Redesigning a three-helix minibinder against a GreA/GreB family elongation factor

Target, a GreA/GreB family elongation factor from an unclassified Halomonas (possibly one domain of the protein): MEKIEELAAGAGGDPSVASIDRMIRIVDLSTGERRTYTLTEPGKANPRRGLVSIFSPLGAALLSSKVGEVVKVVMMGFEKEVRIIEVQ

Starting binder, a 66-residue minibinder: QSARERQRRRNFAQALENAQREARTASPGRRRQILRSLEERAVRLYPGYRGKPEPLRRALENTLDQ

Folding the sequences together gives this model.
Amino acid sequence: MEKIEELAAGAGGDPSVASIDRMIRIVDLSTGERRTYTLTEPGKANPRRGLVSIFSPLGAALLSSKVGEVVKVVMMGFEKEVRIIEVQ
Amino acid sequence: QSARERQRRRNFAQALENAQREARTASPGRRRQILRSLEERAVRLYPGYRGKPEPLRRALENTLDQ
């Protein structure tokens, strides 16, 4: 069935690009820590389960990024650089 | 121009972070101004929200409350 986020994100068909309902694996370039998120519509967000809203700063920064790309995010007042290492 | 679209989304991500930080101490009037600005940006980036002002505002309010 049609969803509002699918309509909004429909321009991204590239499998290497972070898009809604995709699992995104990143590495924090300063610490080497790896994390996995799933980008979701806002109503499905659940940070404890790694479900991150496309309207959160982190989710918005990751959306439309490509595997290999370094993305600057600001979390809790600190800038971090992360690399997209996998999109599923 | 996919590079331009990615940059616009990153700019929106920065705007969301700035808005969250400012909203913690903003007056109710300033908070409404912040939300209106974010709504305008969001509709430009995510056309599926055109004609859906209440879900859009609710989603952005939820973001500012985090």

Proteins of this family help stalled RNA polymerase resume transcription. No binding experiment stands behind what follows: the structures are modelled, and every effect on binding is a computed prediction.

The site on the target is mostly nonpolar, with a charged edge. Phe55 sits near its center in a loop, alongside Ile54 and Ser56. Around it lie helix residues Ile4, Leu7, Pro42, Pro57, Ala60 and Ala61, and strand residues Val71 and Val74. To one side, the loop residues Leu63, Ser64, Ser65 and Lys66 lead to Glu69, an acidic residue on a strand.

The starting binder covers this site with three segments. Its first helix places Phe12, Ala13, Leu16, Glu17 and Gln20 over Phe55, the Pro57 region and Val74, while Arg6, Arg9 and Arg10 reach toward the serines and Glu69. A loop contributes Tyr46 and Tyr49. The third helix adds Leu56, Ala59 and Leu60 against Phe55, and Thr63 hydrogen-bonds to the backbone of Phe55.

1. The first variant is Arg9Phe, on the binder's first helix. Arg9 lies against the target's Leu63 and Ser64 and also hydrogen-bonds to Ser64. Predicted affinity increases, so Arg9Phe is carried forward. Phe9 keeps the contacts with Leu63 and Ser64 but gives up the hydrogen bond. Elsewhere, the binder's Arg10 gains a hydrogen bond to Ser65 and Tyr46 gains one to the backbone of Ile54, while Phe12 and Leu16 lose their contacts with Phe55. A likely reason for the gain is that an aromatic ring suits the nonpolar surface of Leu63 better than a charged side chain does.

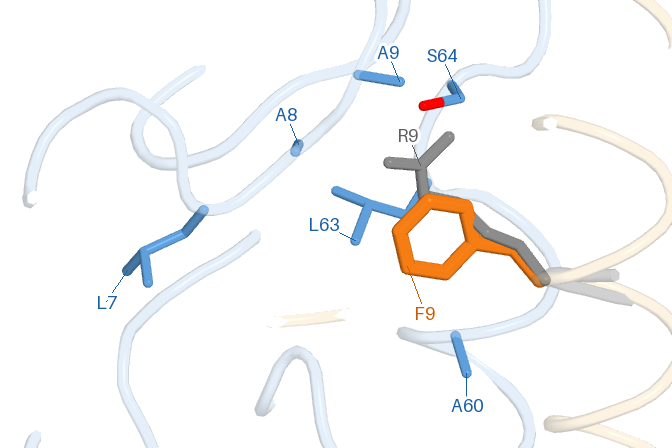
Close-up of Arg9Phe, with the old side chain in gray, the new one in orange and target residues, including Leu63 and Ser64, in blue. These views use one predicted model apiece and draw its polar contacts as dashes; the text counts only contacts that most of the models share.

2. The next variant, Ala59Tyr, changes a residue on the third helix. Ala59 is a small side chain resting against the target's Pro42 and Phe55. The predicted effect is strongly negative, and the best design so far stays as it was. The model no longer settles on a reliable placement for the binder, so there are no new contacts to interpret. The probable problem is size: a tyrosine needs far more room than an alanine that already touches the target.

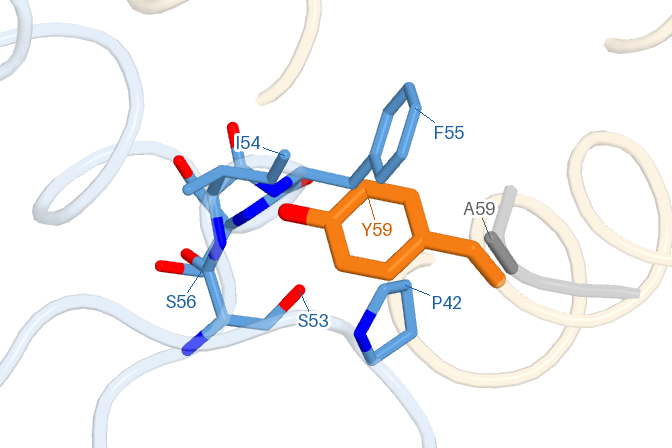
Close-up of Ala59Tyr, with the variant laid onto the earlier design's pose, near target residues Pro42 and Phe55.

3. Tyr49Leu is a substitution in the binder's loop, where Tyr49 packs against the target's Phe55. This variant ranks much lower than the best design so far and is set aside. Here too the modelled complex is too uncertain for its contacts to be read. Leucine is nonpolar but has no aromatic ring, and losing the ring beside Phe55 may be part of the cost.

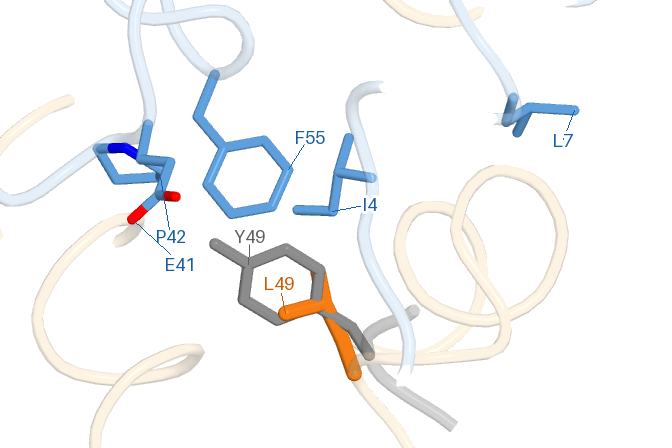
Close-up of Tyr49Leu, with target residues Ile4, Pro42 and Phe55 among those drawn.

4. Tyr49Phe alters the same loop position more gently, keeping the ring that lies on the target's Phe55 and removing only the hydroxyl. The substitution is predicted to impair binding severely, and Tyr49 is retained. Once again the model gives no dependable pose. The contacts do not explain this result, since Tyr49 shows no hydrogen bond to the target that phenylalanine would lose. An aromatic ring alone, at any rate, is not enough here.

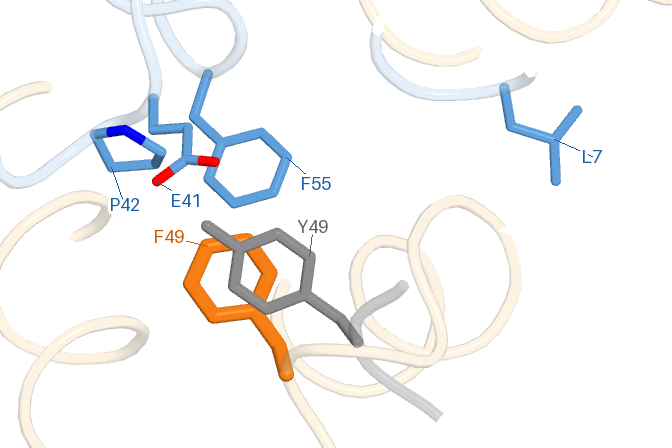
Close-up of Tyr49Phe, with target residues Pro42 and Phe55 among those drawn.

5. With Arg6Leu, attention returns to the first helix. Arg6 packs against the target's Ser64, Ser65 and Glu69, and its positive charge forms a salt bridge with Glu69. Predicted affinity decreases sharply, and the variant is dropped. Leu6 touches only Ser64. The binder's Phe12 and Leu16 regain contact with Phe55, but this does not make up for the change, and Tyr46 loses its hydrogen bond to the backbone of Ile54. The simplest inference is that an acidic residue such as Glu69 needs a positively charged partner, which leucine cannot be.

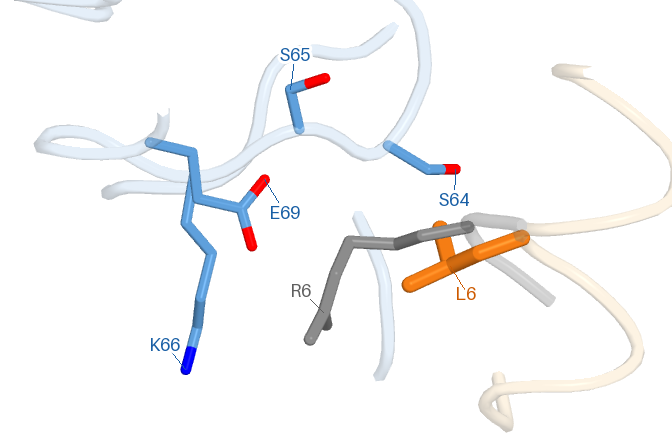
Close-up of Arg6Leu, with target residues Ser64, Ser65, Lys66 and Glu69.

6. Arg10Val replaces the other arginine that faces the acidic edge. Arg10 hydrogen-bonds to the target's Ser65 and forms a salt bridge with Glu69. The substitution is predicted to be deleterious, though less drastically than Arg6Leu, and Arg10 stays. The binder shifts on the target. Val10 now lies against Ala60 and Ala61, Ala13 loses its contacts with those two residues, and Arg6 moves away from Glu69 toward Ala61. The nonpolar contacts gained by valine probably do not repay the lost charge pairing.

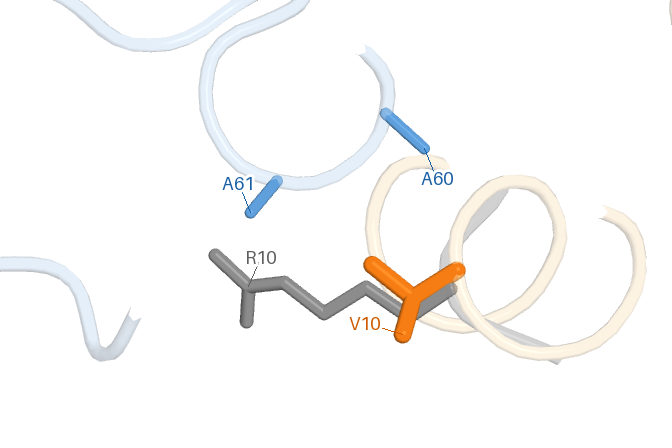
Close-up of Arg10Val, with the old binder laid onto the new pose, near target residues Ala60 and Ala61.

7. Pro47Lys falls in the loop between Tyr46 and Tyr49. Pro47 has no lasting contact with the target. Even so, the variant ranks far lower than the best design so far and is not kept. Lys47 comes only marginally near the target's Lys3, while Phe12 and Leu16 pick up contacts with Phe55 and Ser56. These contacts do not account for so large a drop. Proline restricts the backbone, so its loss may loosen a loop that has to present two tyrosines.

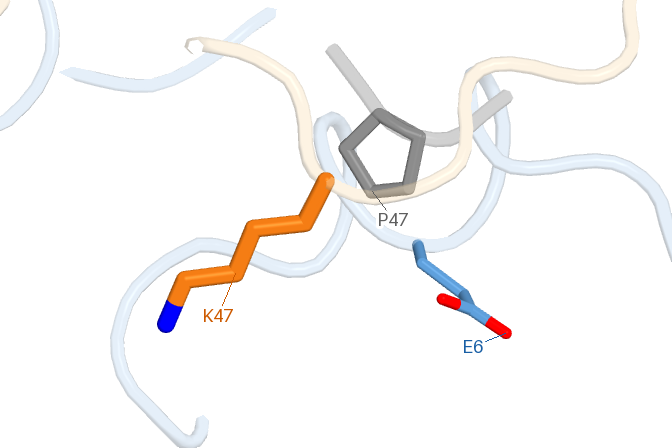
Close-up of Pro47Lys, with target residue Glu6.

8. Glu17Met is on the first helix, where Glu17 packs against the target's Pro57 and Val74 without any polar partner. The substitution is predicted to be neutral, and Glu17 remains in the best design so far. Met17 touches the same two residues, and Leu16 adds contacts with Phe55 and Ser56. With the local contacts unchanged, a similar ranking is unsurprising.

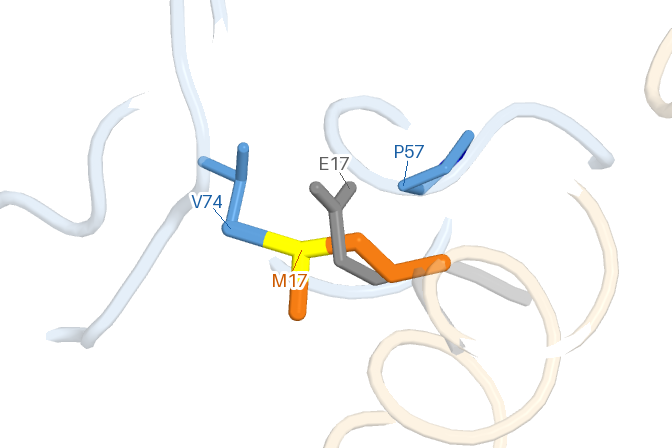
Close-up of Glu17Met, with target residues Pro57 and Val74.

9. Leu16Gln puts a polar side chain where Leu16 packs against the target's Pro57. Binding is predicted to be much weaker, and Leu16 is kept. Gln16 forms a hydrogen bond to the backbone of Phe55, but the whole binder shifts: Phe9 moves onto Ile54 and Phe55, Arg6 leaves Glu69, and Arg10 loses its hydrogen bond to Ser65. The likely reason is that a polar amide is a poor substitute for a nonpolar side chain among nonpolar neighbors.

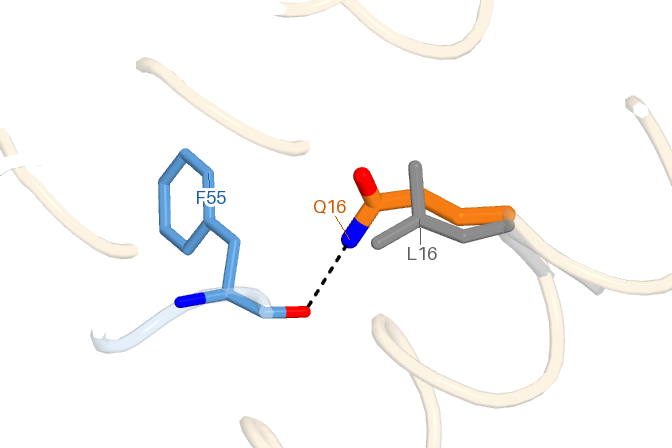
Close-up of Leu16Gln, with the old binder laid onto the new pose, near target residue Phe55.

10. Glu17Arg reverses the charge at the position next to the target's Pro57 and Val74. The predicted effect is negative and large, so glutamate stays. Arg17 still packs against both residues, and Phe12 and Leu16 gain contact with Phe55, while Arg10 loses its hydrogen bond to Ser65. The contacts at position 17 itself do not explain the fall. One possibility is that a positive charge is unwelcome here, as it finds no acidic partner.

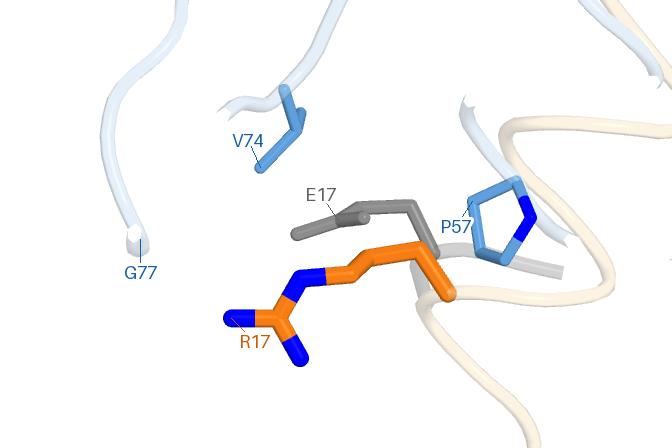
Close-up of Glu17Arg, with target residues Pro57, Val74 and Gly77.

11. Tyr46Phe removes a hydroxyl from the loop. Tyr46 packs against the target's Ile54, Phe55 and Leu63, and also hydrogen-bonds to the backbone of Ile54. The variant ranks higher, and Tyr46Phe joins Arg9Phe in the best design so far. Phe46 keeps all three packing contacts and loses the hydrogen bond, while Phe12 and Leu16 regain contact with Phe55. A fully nonpolar ring probably suits these mostly nonpolar neighbors, enough to outweigh one hydrogen bond.

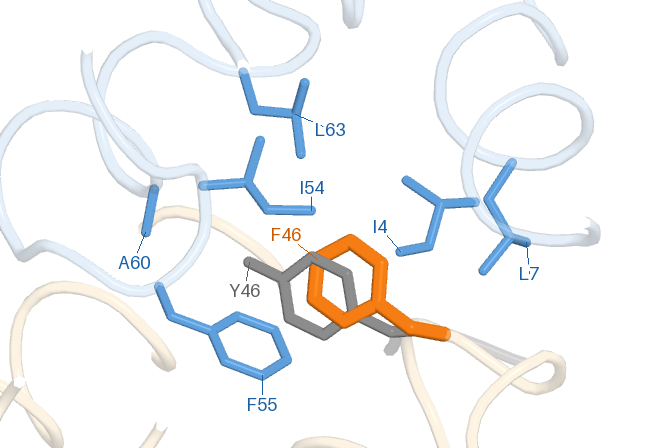
Close-up of Tyr46Phe, with target residues Ile54, Phe55 and Leu63 among those drawn.

12. Gly48Lys adds a long, charged side chain to the loop at a glycine that has no steady contact with the target. Predicted affinity is essentially unchanged, and the glycine stays. Lys48 does form a salt bridge with the target's Glu41. That bridge may bring little because both side chains could otherwise be well solvated by water.

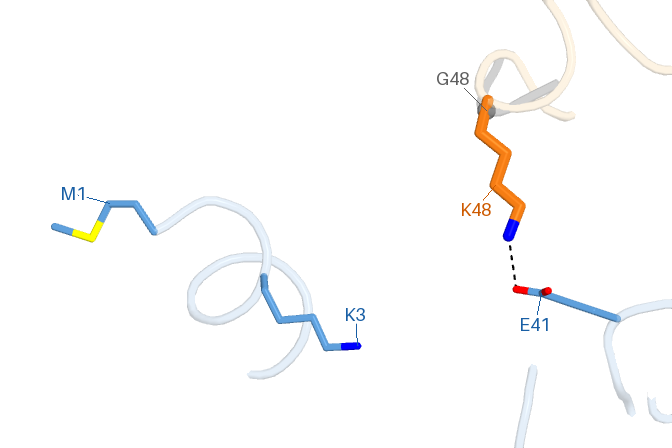
Close-up of Gly48Lys, with target residues Met1, Lys3 and Glu41.

13. Gly48Gln tests an uncharged polar side chain at the same glycine, again starting from no steady target contact. This variant ranks about level with the best design so far, so nothing is carried forward. Gln48 packs against the target's Lys3. As with lysine, a new contact at this position brings no predicted gain, perhaps because it forms with a flexible, polar side chain.

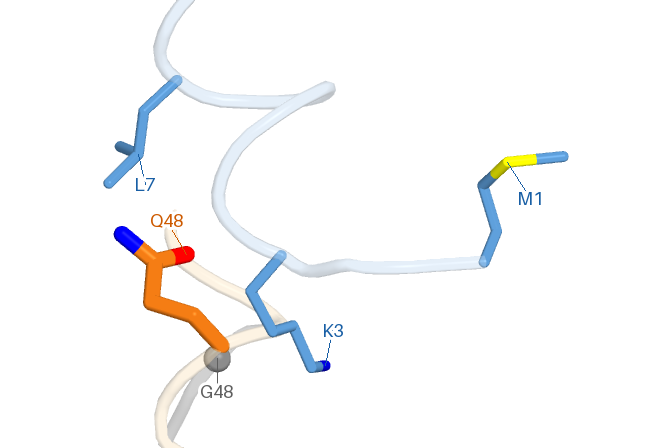
Close-up of Gly48Gln, with target residues Met1, Lys3 and Leu7.

14. Tyr49Leu is tried again, now in a binder that also carries Tyr46Phe. Tyr49 still packs against the target's Phe55. The substitution is predicted to impair binding, by a clear margin but a smaller one than before, and the tyrosine is retained. This time the pose can be read: Leu49 touches both Ile4 and Phe55. Contact count therefore does not explain the loss, and the missing aromatic ring remains a plausible contributor.

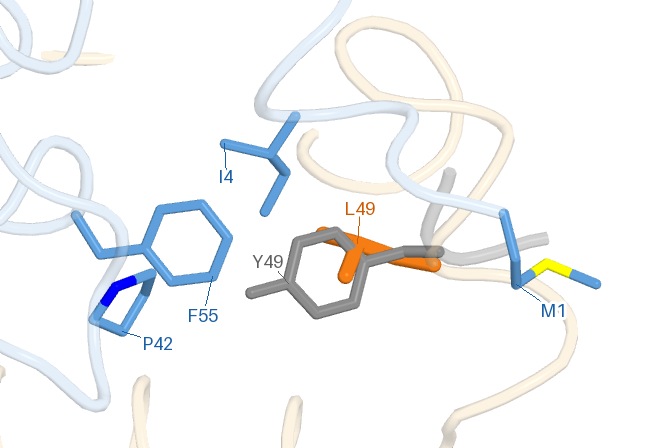
Close-up of Tyr49Leu in the later design, with target residues Met1, Ile4, Pro42 and Phe55.

15. Glu17Ala shortens the side chain that lies against the target's Pro57 and Val74. It is predicted to be beneficial, and Glu17Ala is carried forward with Arg9Phe and Tyr46Phe. Ala17 still touches both residues. Removing an unpaired charge from a nonpolar patch may help, but Glu17Met did that too, in an earlier background, without a gain, so small size may also matter.

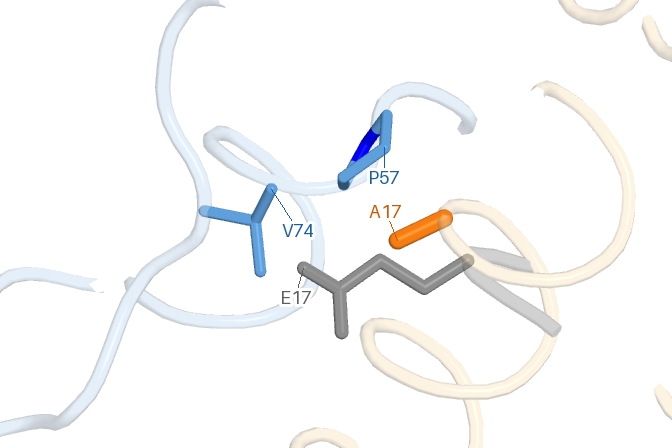
Close-up of Glu17Ala, with target residues Pro57 and Val74.

16. Lys52Glu reverses a charge in the loop leading to the third helix. Lys52 makes only marginal contact with the target's Met1. The variant ranks far lower, and Lys52 stays. Glu52 has no steady contact with the target, and the binder adopts a different pose altogether. The contacts offer no clear reason why a residue at the margin should matter this much.

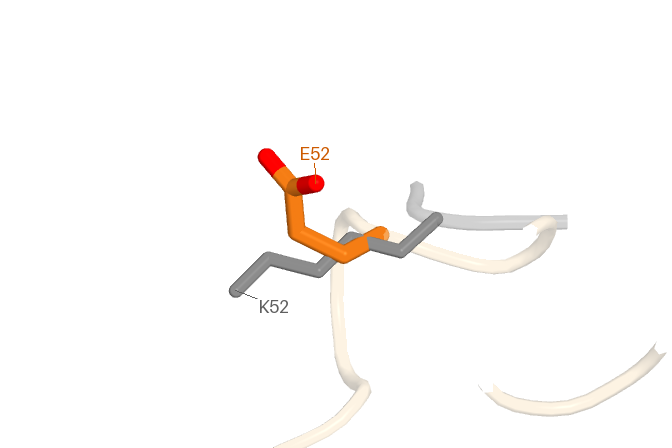
Close-up of Lys52Glu, with the old binder laid onto the new pose and no target residue close enough to be drawn.

The best design overall is the one reached with Glu17Ala. It carries Arg9Phe/Tyr46Phe/Glu17Ala and is predicted to bind far better than the starting binder.

Final binder: QSARERQRFRNFAQALANAQREARTASPGRRRQILRSLEERAVRLFPGYRGKPEPLRRALENTLDQ

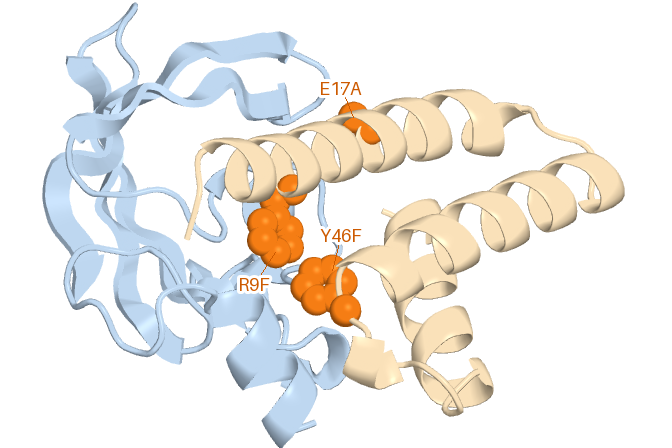
The whole final complex, with the target in pale blue, the binder in pale orange and the side chains that differ from the start shown as orange spheres.

What this target wants, as far as the predictions go, is a nonpolar surface built around Phe55 and a positive charge facing Glu69. On the binder's first helix, the model favors a leucine at position 16, close to Pro57 and Phe55, and disfavors a polar glutamine there. Position 9, over Leu63 and Ser64, gains from an aromatic ring in place of arginine. Position 17, against Pro57 and Val74, does best with alanine, accepts glutamate or methionine, and is best kept free of arginine.

At the acidic edge, arginines at positions 6 and 10 are both worth keeping: each pairs with Glu69, and each nonpolar replacement tried is predicted to cost affinity.

In the loop, phenylalanine is favored over tyrosine at position 46, yet the reverse holds at position 49, where both phenylalanine and leucine lose out for reasons the contacts do not fully show. The two aromatic positions should not be treated alike. Pro47 and Lys52 barely meet the target, but the single change tried at each is predicted to be costly, so both are best left alone. Position 48 tolerates lysine or glutamine without benefit.

On the third helix, position 59 calls for a small side chain against Pro42 and Phe55, since tyrosine there is predicted to be very harmful. Phe12, Ala13, Gln20, Leu56, Leu60 and Thr63 also contribute contacts in the final model, but none of them was varied, so their importance is inferred from position alone. The broader lesson is that a new contact or hydrogen bond is not a gain in itself: several variants here add one and are still predicted to be no better, or worse.